# Mutations in a minibinder for a Fusobacterium DUF2004 domain-containing protein

Target sequence: MKIRFFGEIDINKDYYETTIHLKDRDIQLDLDLEEVVGKKDWILEYDEYISNLSSFKEKIEEKLNEDFDDWGLTKEWIDWHIEEFDKKDIEKLTEETEKTLPIDEKLFRVINLVRVGIYPKYEDYAVWDFMLDKKFSSQILVVITDNKGEILDITWES

Starting binder sequence: RESLAAFLERYGPLFEELAERYGSAGLTLEFFREHFDGDPEDLERAFKQARRQVARRRWLRRQ

All structures and binding outcomes here are computational predictions, and none comes from an assay.

## 1. G23N and R51L

Predicted binding by the G23N/R51L variant fell far behind that of the starting sequence, and no reliable pose emerged. Loop residue G23 had grazed the target's K13 and Y15, while R51, in helix 3, had formed salt bridges with the target's D14 and D32 and lain against E34. Leucine cannot pair with these acids, although either mutation could have been responsible.

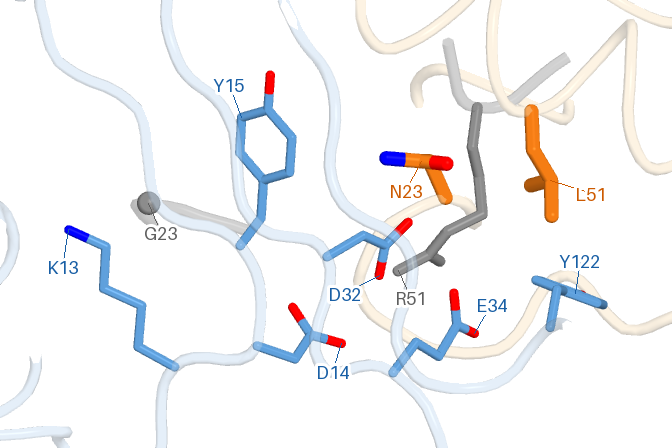
G23N and R51L near the target's K13, D14, Y15, D32 and E34, with old side chains gray, new ones orange and target residues blue. Only one of the repeated predictions is pictured each time, with dashes for its possible hydrogen bonds; the text goes by what most predictions agree on, which may be fewer bonds.

## 2. L29E and K48R

The modelled grip of the L29E/K48R variant tightened, making it the parent sequence. In helix 2, L29 had lacked a steady contact; E29 paired with the target's K121, though close to the like-charged E34 and E35. In helix 3, K48 had touched the target's Y119 and Y122 and hydrogen-bonded to the D124 backbone. R48 lay against Y122 and D124, forming a salt bridge with the latter. Either new ion pair may have helped.

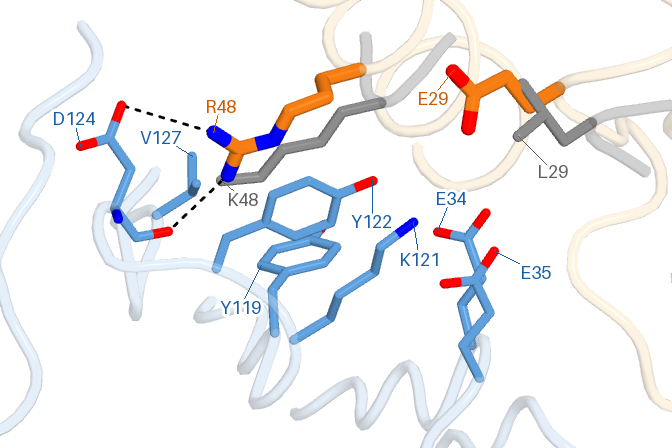
L29E and K48R with the target's E34, E35, K121, Y122 and D124.

## 3. F47E and W59N

For the F47E/W59N variant, computed binding was much weaker than the parent's. In helix 3, F47 had rested against the target's E34, and W59 against Q28 and V114. The binder adopted a different pose, with E47 making no lasting contact and N59 meeting the target's Y15 and D32. Losing two aromatic surfaces plausibly unseated the helix, but their contributions were not separated.

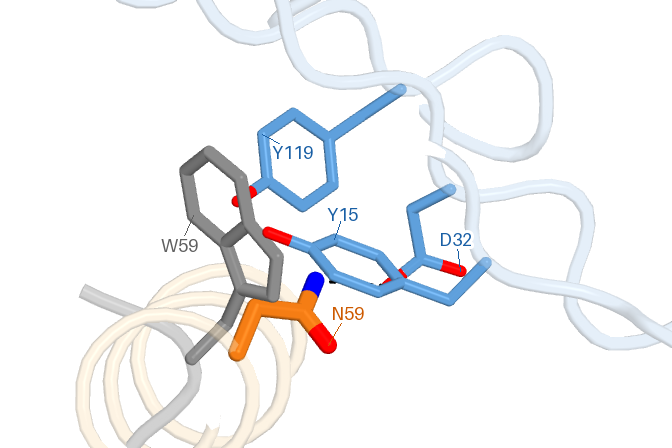
W59N with the target's Y15 and D32, the old binder laid onto the new pose.

## 4. R52H

Predicted binding by the R52H variant trailed the parent's by a wide margin, with no dependable placement on the target. R52, in helix 3, had contacted the target's V127 and formed a salt bridge with E157. Histidine, shorter and mostly neutral, probably could not serve both partners.

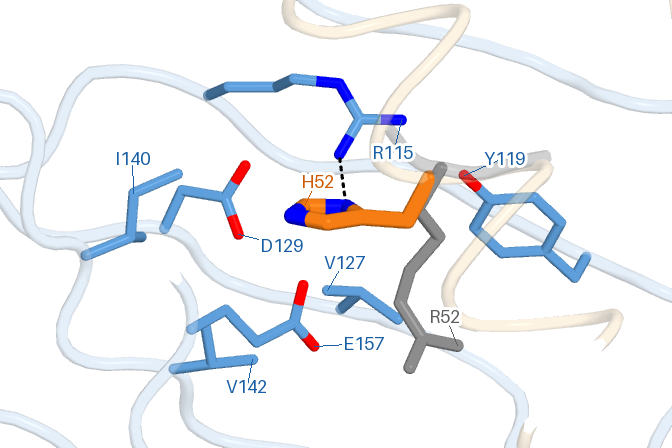
R52H with the target's V127 and E157.

## 5. R51A and A55R

The predicted grip of the R51A/A55R variant loosened sharply, and its pose was uncertain. R51 had paired with the target's D32 and E34, while A55, one helical turn along, had sat against Y15. Although net charge was preserved, moving the arginine may have abandoned the acids, crowded the tyrosine, or both.

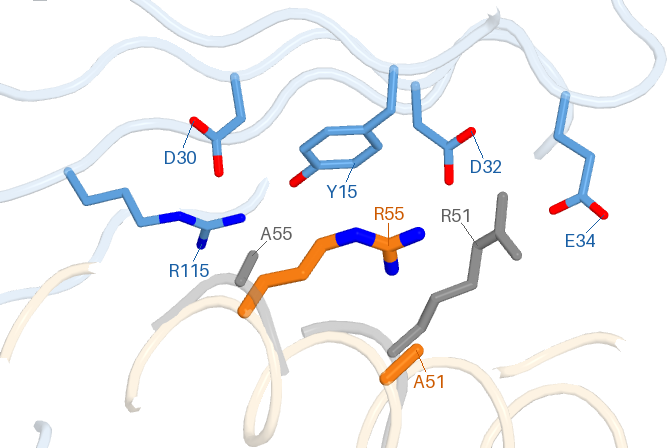
R51A and A55R with the target's Y15, D32 and E34.

## 6. R51Y

With R51Y alone, computed binding was far weaker than the parent's, and no convincing complex formed. Tyrosine offers bulk and a hydrogen-bond donor, but no positive charge for the target's D32 and E34. Together with the leucine and alanine variants, this suggested that the acidic patch needed a cation.

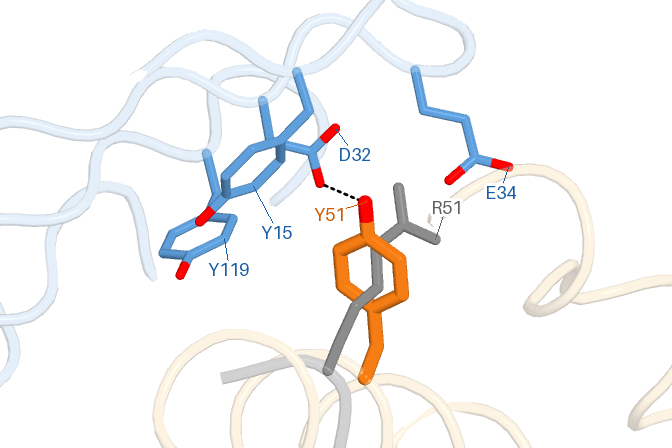
R51Y with the target's D32 and E34.

## 7. A25E

Binding by the A25E variant was predicted to trail the parent's. This loop position touched the target's Y15 both before and after, and a like-charge approach between the binder's E20 and the target's E17 disappeared. The contacts therefore did not explain the decline.

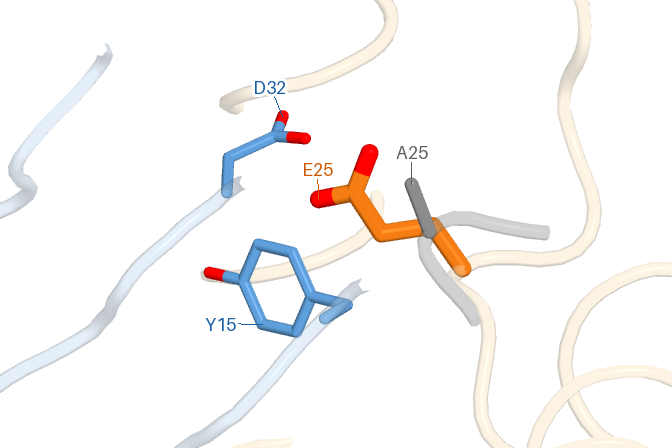
A25E with the target's Y15 and D32.

## 8. E29Y

The modelled grip of the E29Y variant slackened greatly, leaving no trustworthy pose. Tyrosine removed the like charge near the target's E34 and E35, but also the salt bridge to K121. Since the starting design had docked with an uncharged leucine here, the ring itself may have been hard to accommodate.

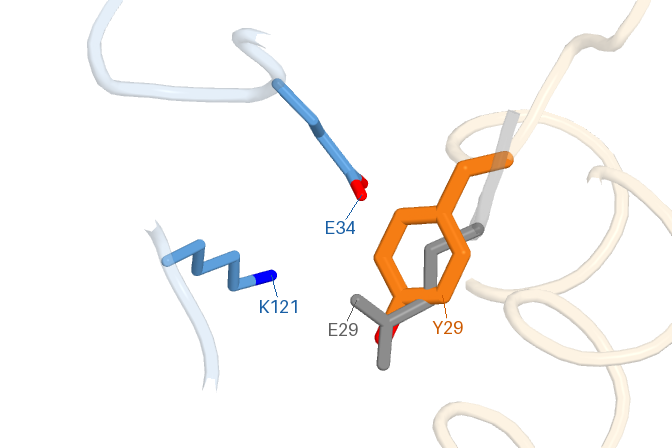
E29Y with the target's E34 and K121.

## 9. G23V

For the G23V variant, predicted binding was much poorer than the parent's, and the binder could not be placed with confidence. G23 had made a backbone-to-backbone hydrogen bond with the target's Y15. Glycine permits close approaches and backbone angles that branched valine resists, which might also have mattered with asparagine in the first variant.

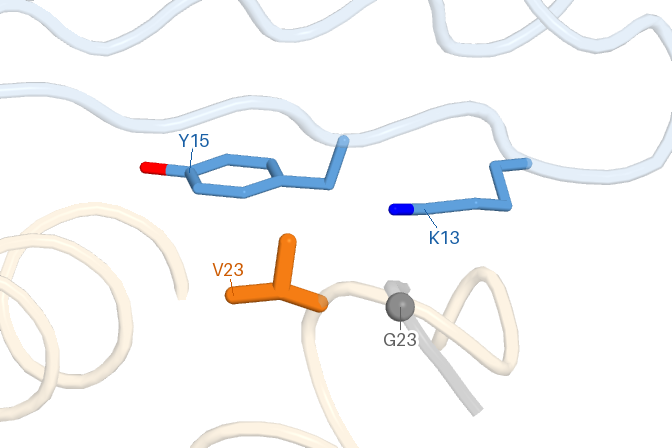
G23V with the target's K13 and Y15, the variant laid onto the earlier design's pose.

## 10. W59R

Computed binding by the W59R variant lagged far behind the parent's. Tryptophan had covered the target's Q28 and V114; arginine instead met Y15 in a shifted pose. The binder's A25 lost contact with that tyrosine, and its Q49 with the target's E157. A long, flexible cation apparently could not replace the broad indole ring.

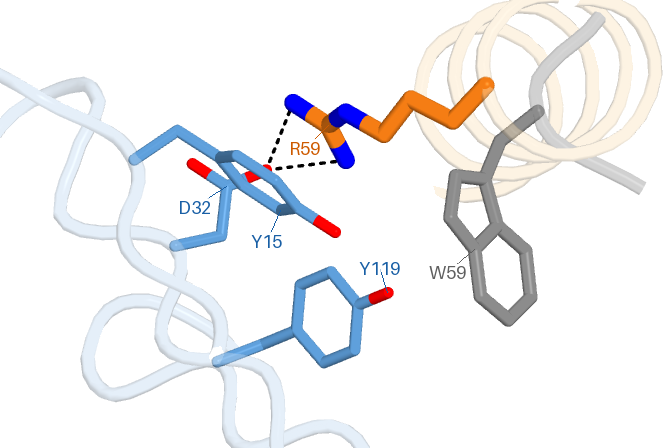
W59R with the target's Y15 and D32, the old binder laid onto the new pose.

## 11. F47L

The predicted grip of the F47L variant loosened drastically, and no well-defined pose remained. F47 had lain against the target's E34. Leucine is also hydrophobic, so the result pointed to a need for the ring's size or flat shape.

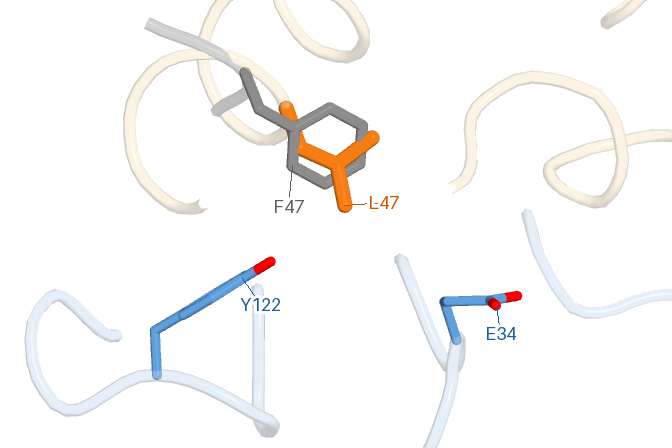
F47L with the target's E34 and Y122.

## 12. F47Y

With F47Y, computed binding was stronger than the parent's, and this variant became the parent sequence. Tyrosine kept the ring against the target's E34 and added a hydrogen bond to it, the likely source of the gain. The binder's E20 no longer approached the target's E17. Its E29 also lost the salt bridge to the target's K121, suggesting that this pair was dispensable.

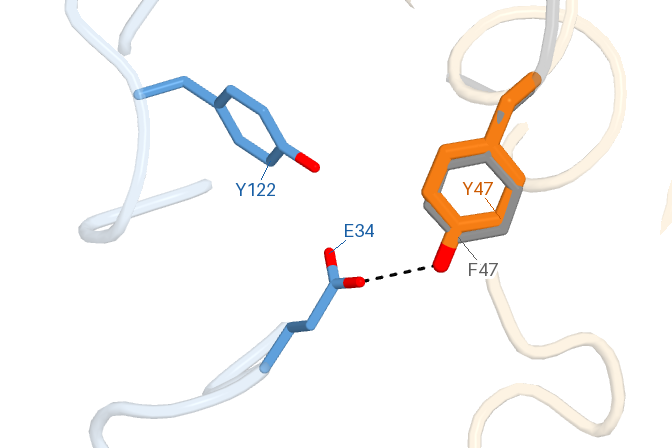
F47Y with the target's E34 and Y122.

## 13. E44Y

Predicted binding by the E44Y variant fell far short of the parent's, without a credible pose. E44, in helix 3, had only brushed the target's Y122, and so slight a contact did not account for so large a loss.

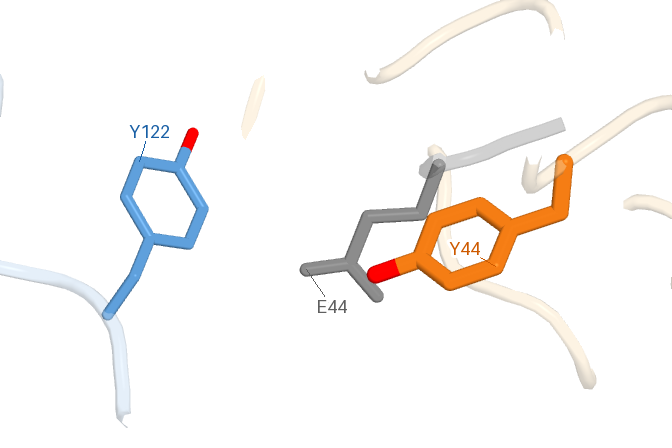
E44Y with the target's Y122.

## 14. R45K and Y47K

The modelled grip of the R45K/Y47K variant weakened severely, and its placement was unresolved. R45, in helix 3, had made no persistent target contact, whereas Y47 had given the target's E34 both a ring surface and a hydrogen bond. Lysine could in principle pair with that acid, but losing the ring seemed the likelier cause, in keeping with F47L.

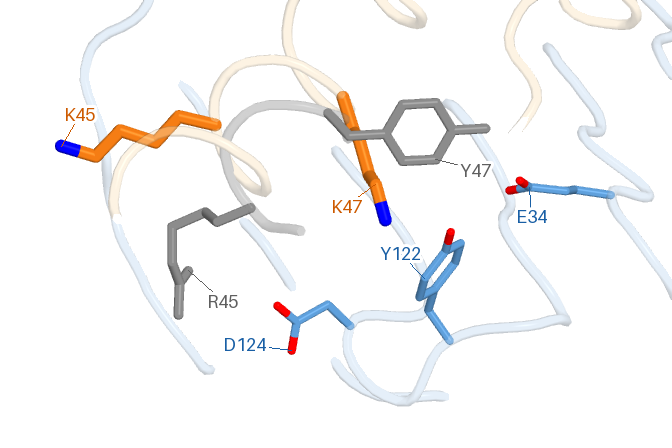
R45K and Y47K with the target's E34, Y122 and D124, the variant laid onto the earlier design's pose.

## 15. Q53V and R56I

For the Q53V/R56I variant, predicted binding was far weaker than the parent's. In helix 3, Q53 had hydrogen-bonded to the backbone of the target's S158; valine made no steady contact. R56 had paired with the target's D129 and E157, despite nearby R115, and touched I140. Isoleucine lay against R115 and I140 but lost both salt bridges. The binder's G23 also lost its backbone bonds to the target's D14 and Y15. These polar losses probably outweighed the relief of repulsion and the few contacts gained elsewhere.

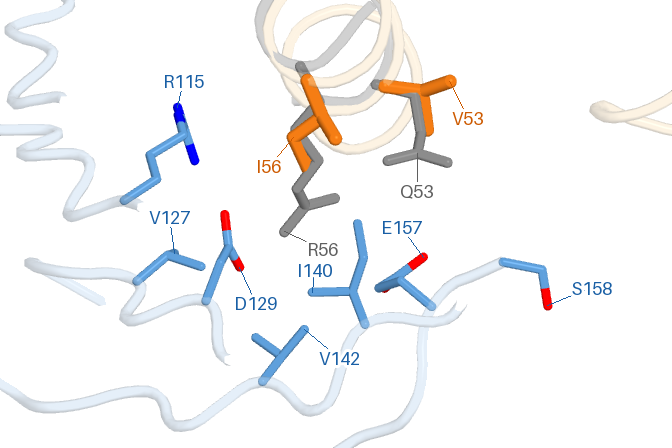
Q53V and R56I with the target's R115, D129, I140, E157 and S158.

## 16. E29L and A55L

Computed binding by the E29L/A55L variant was greatly reduced relative to the parent's. Restoring L29 removed the like charge near the target's E34 and E35, leaving no stable contact there. L55 retained the target's Y15 and reached D32, and the binder's R51 gained a salt bridge to D14. However, the binder's A25 parted from Y15, and its L60 from the target's K134. The larger residue at 55 may have displaced the binder, though it was not tested alone.

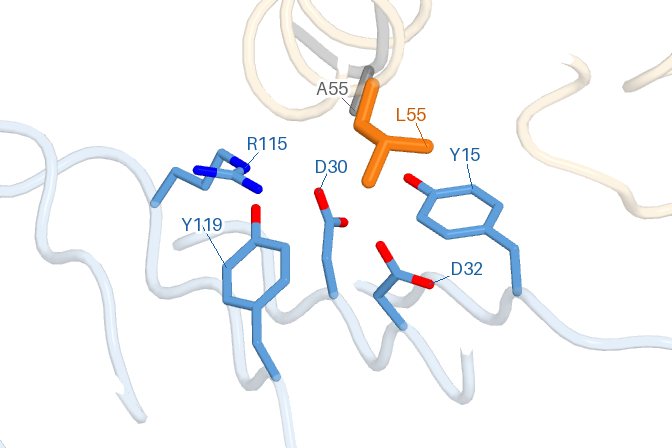
A55L with the target's Y15, D30 and D32.

## 17. W59P

The predicted grip of the W59P variant loosened markedly. W59 had contacted the target's Q28 and V114 and hydrogen-bonded to Q28; proline kept none of this. The binder's L60 and Q63 left the target's K134, and its R62 lost a salt bridge to E17, while its R58 gained contact with Y15. Proline probably disturbed the end of helix 3 besides removing the indole.

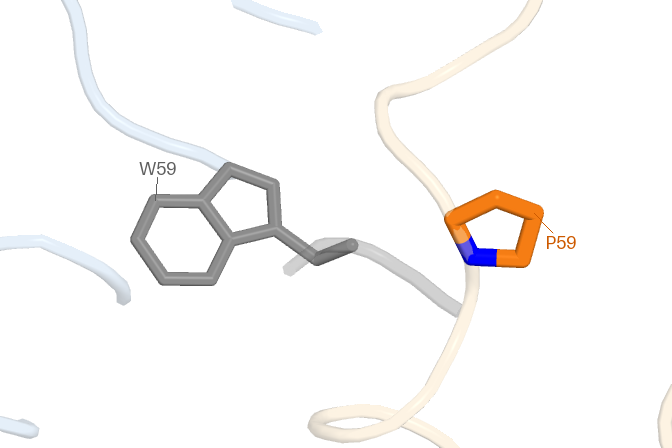
W59P, with the old binder laid onto the new pose and no target residue close enough to be drawn.

## What the predictions favored

The best design carried L29E, F47Y and K48R. It was predicted to bind far better than the starting sequence, through a confidently modelled interface.

Final binder sequence: RESLAAFLERYGPLFEELAERYGSAGLTEEFFREHFDGDPEDLERAYRQARRQVARRRWLRRQ

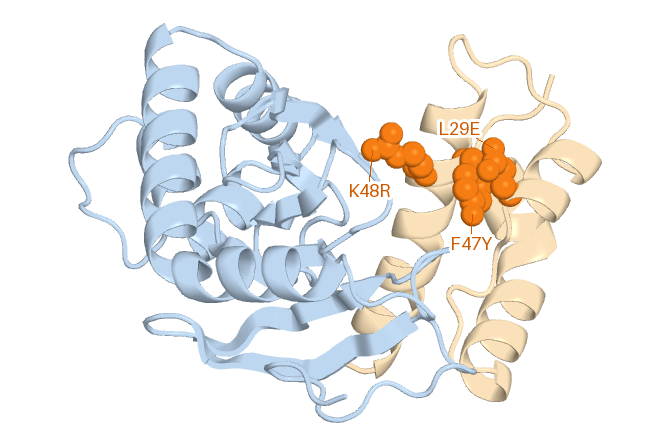
The final complex, with the target pale blue, the binder pale orange and side chains that differ from the start as orange spheres.

The predictions favored a helix 3 that presented arginines to the target's acids: R48 to D124, R51 to D32 and E34, R52 to E157, and R56 to D129 and E157. Single mutations supported this at 51 and 52, whereas 48 and 56 changed only alongside other positions. The binder's R58 and R62 paired with the target's E17 but were never varied.

Two aromatic residues complemented these charges. Position 47 favored a ring against the target's E34, preferably tyrosine with its hydrogen bond, and position 59 favored tryptophan against Q28 and V114. Near the target's Y15, small residues fared best: glycine at 23, alanine at 25 and, less certainly, alanine at 55.

The changes to avoid, by these predictions, were neutralizing the interface arginines, removing either ring, enlarging the residues beside the target's Y15, and placing tyrosine at binder positions 29 or 44.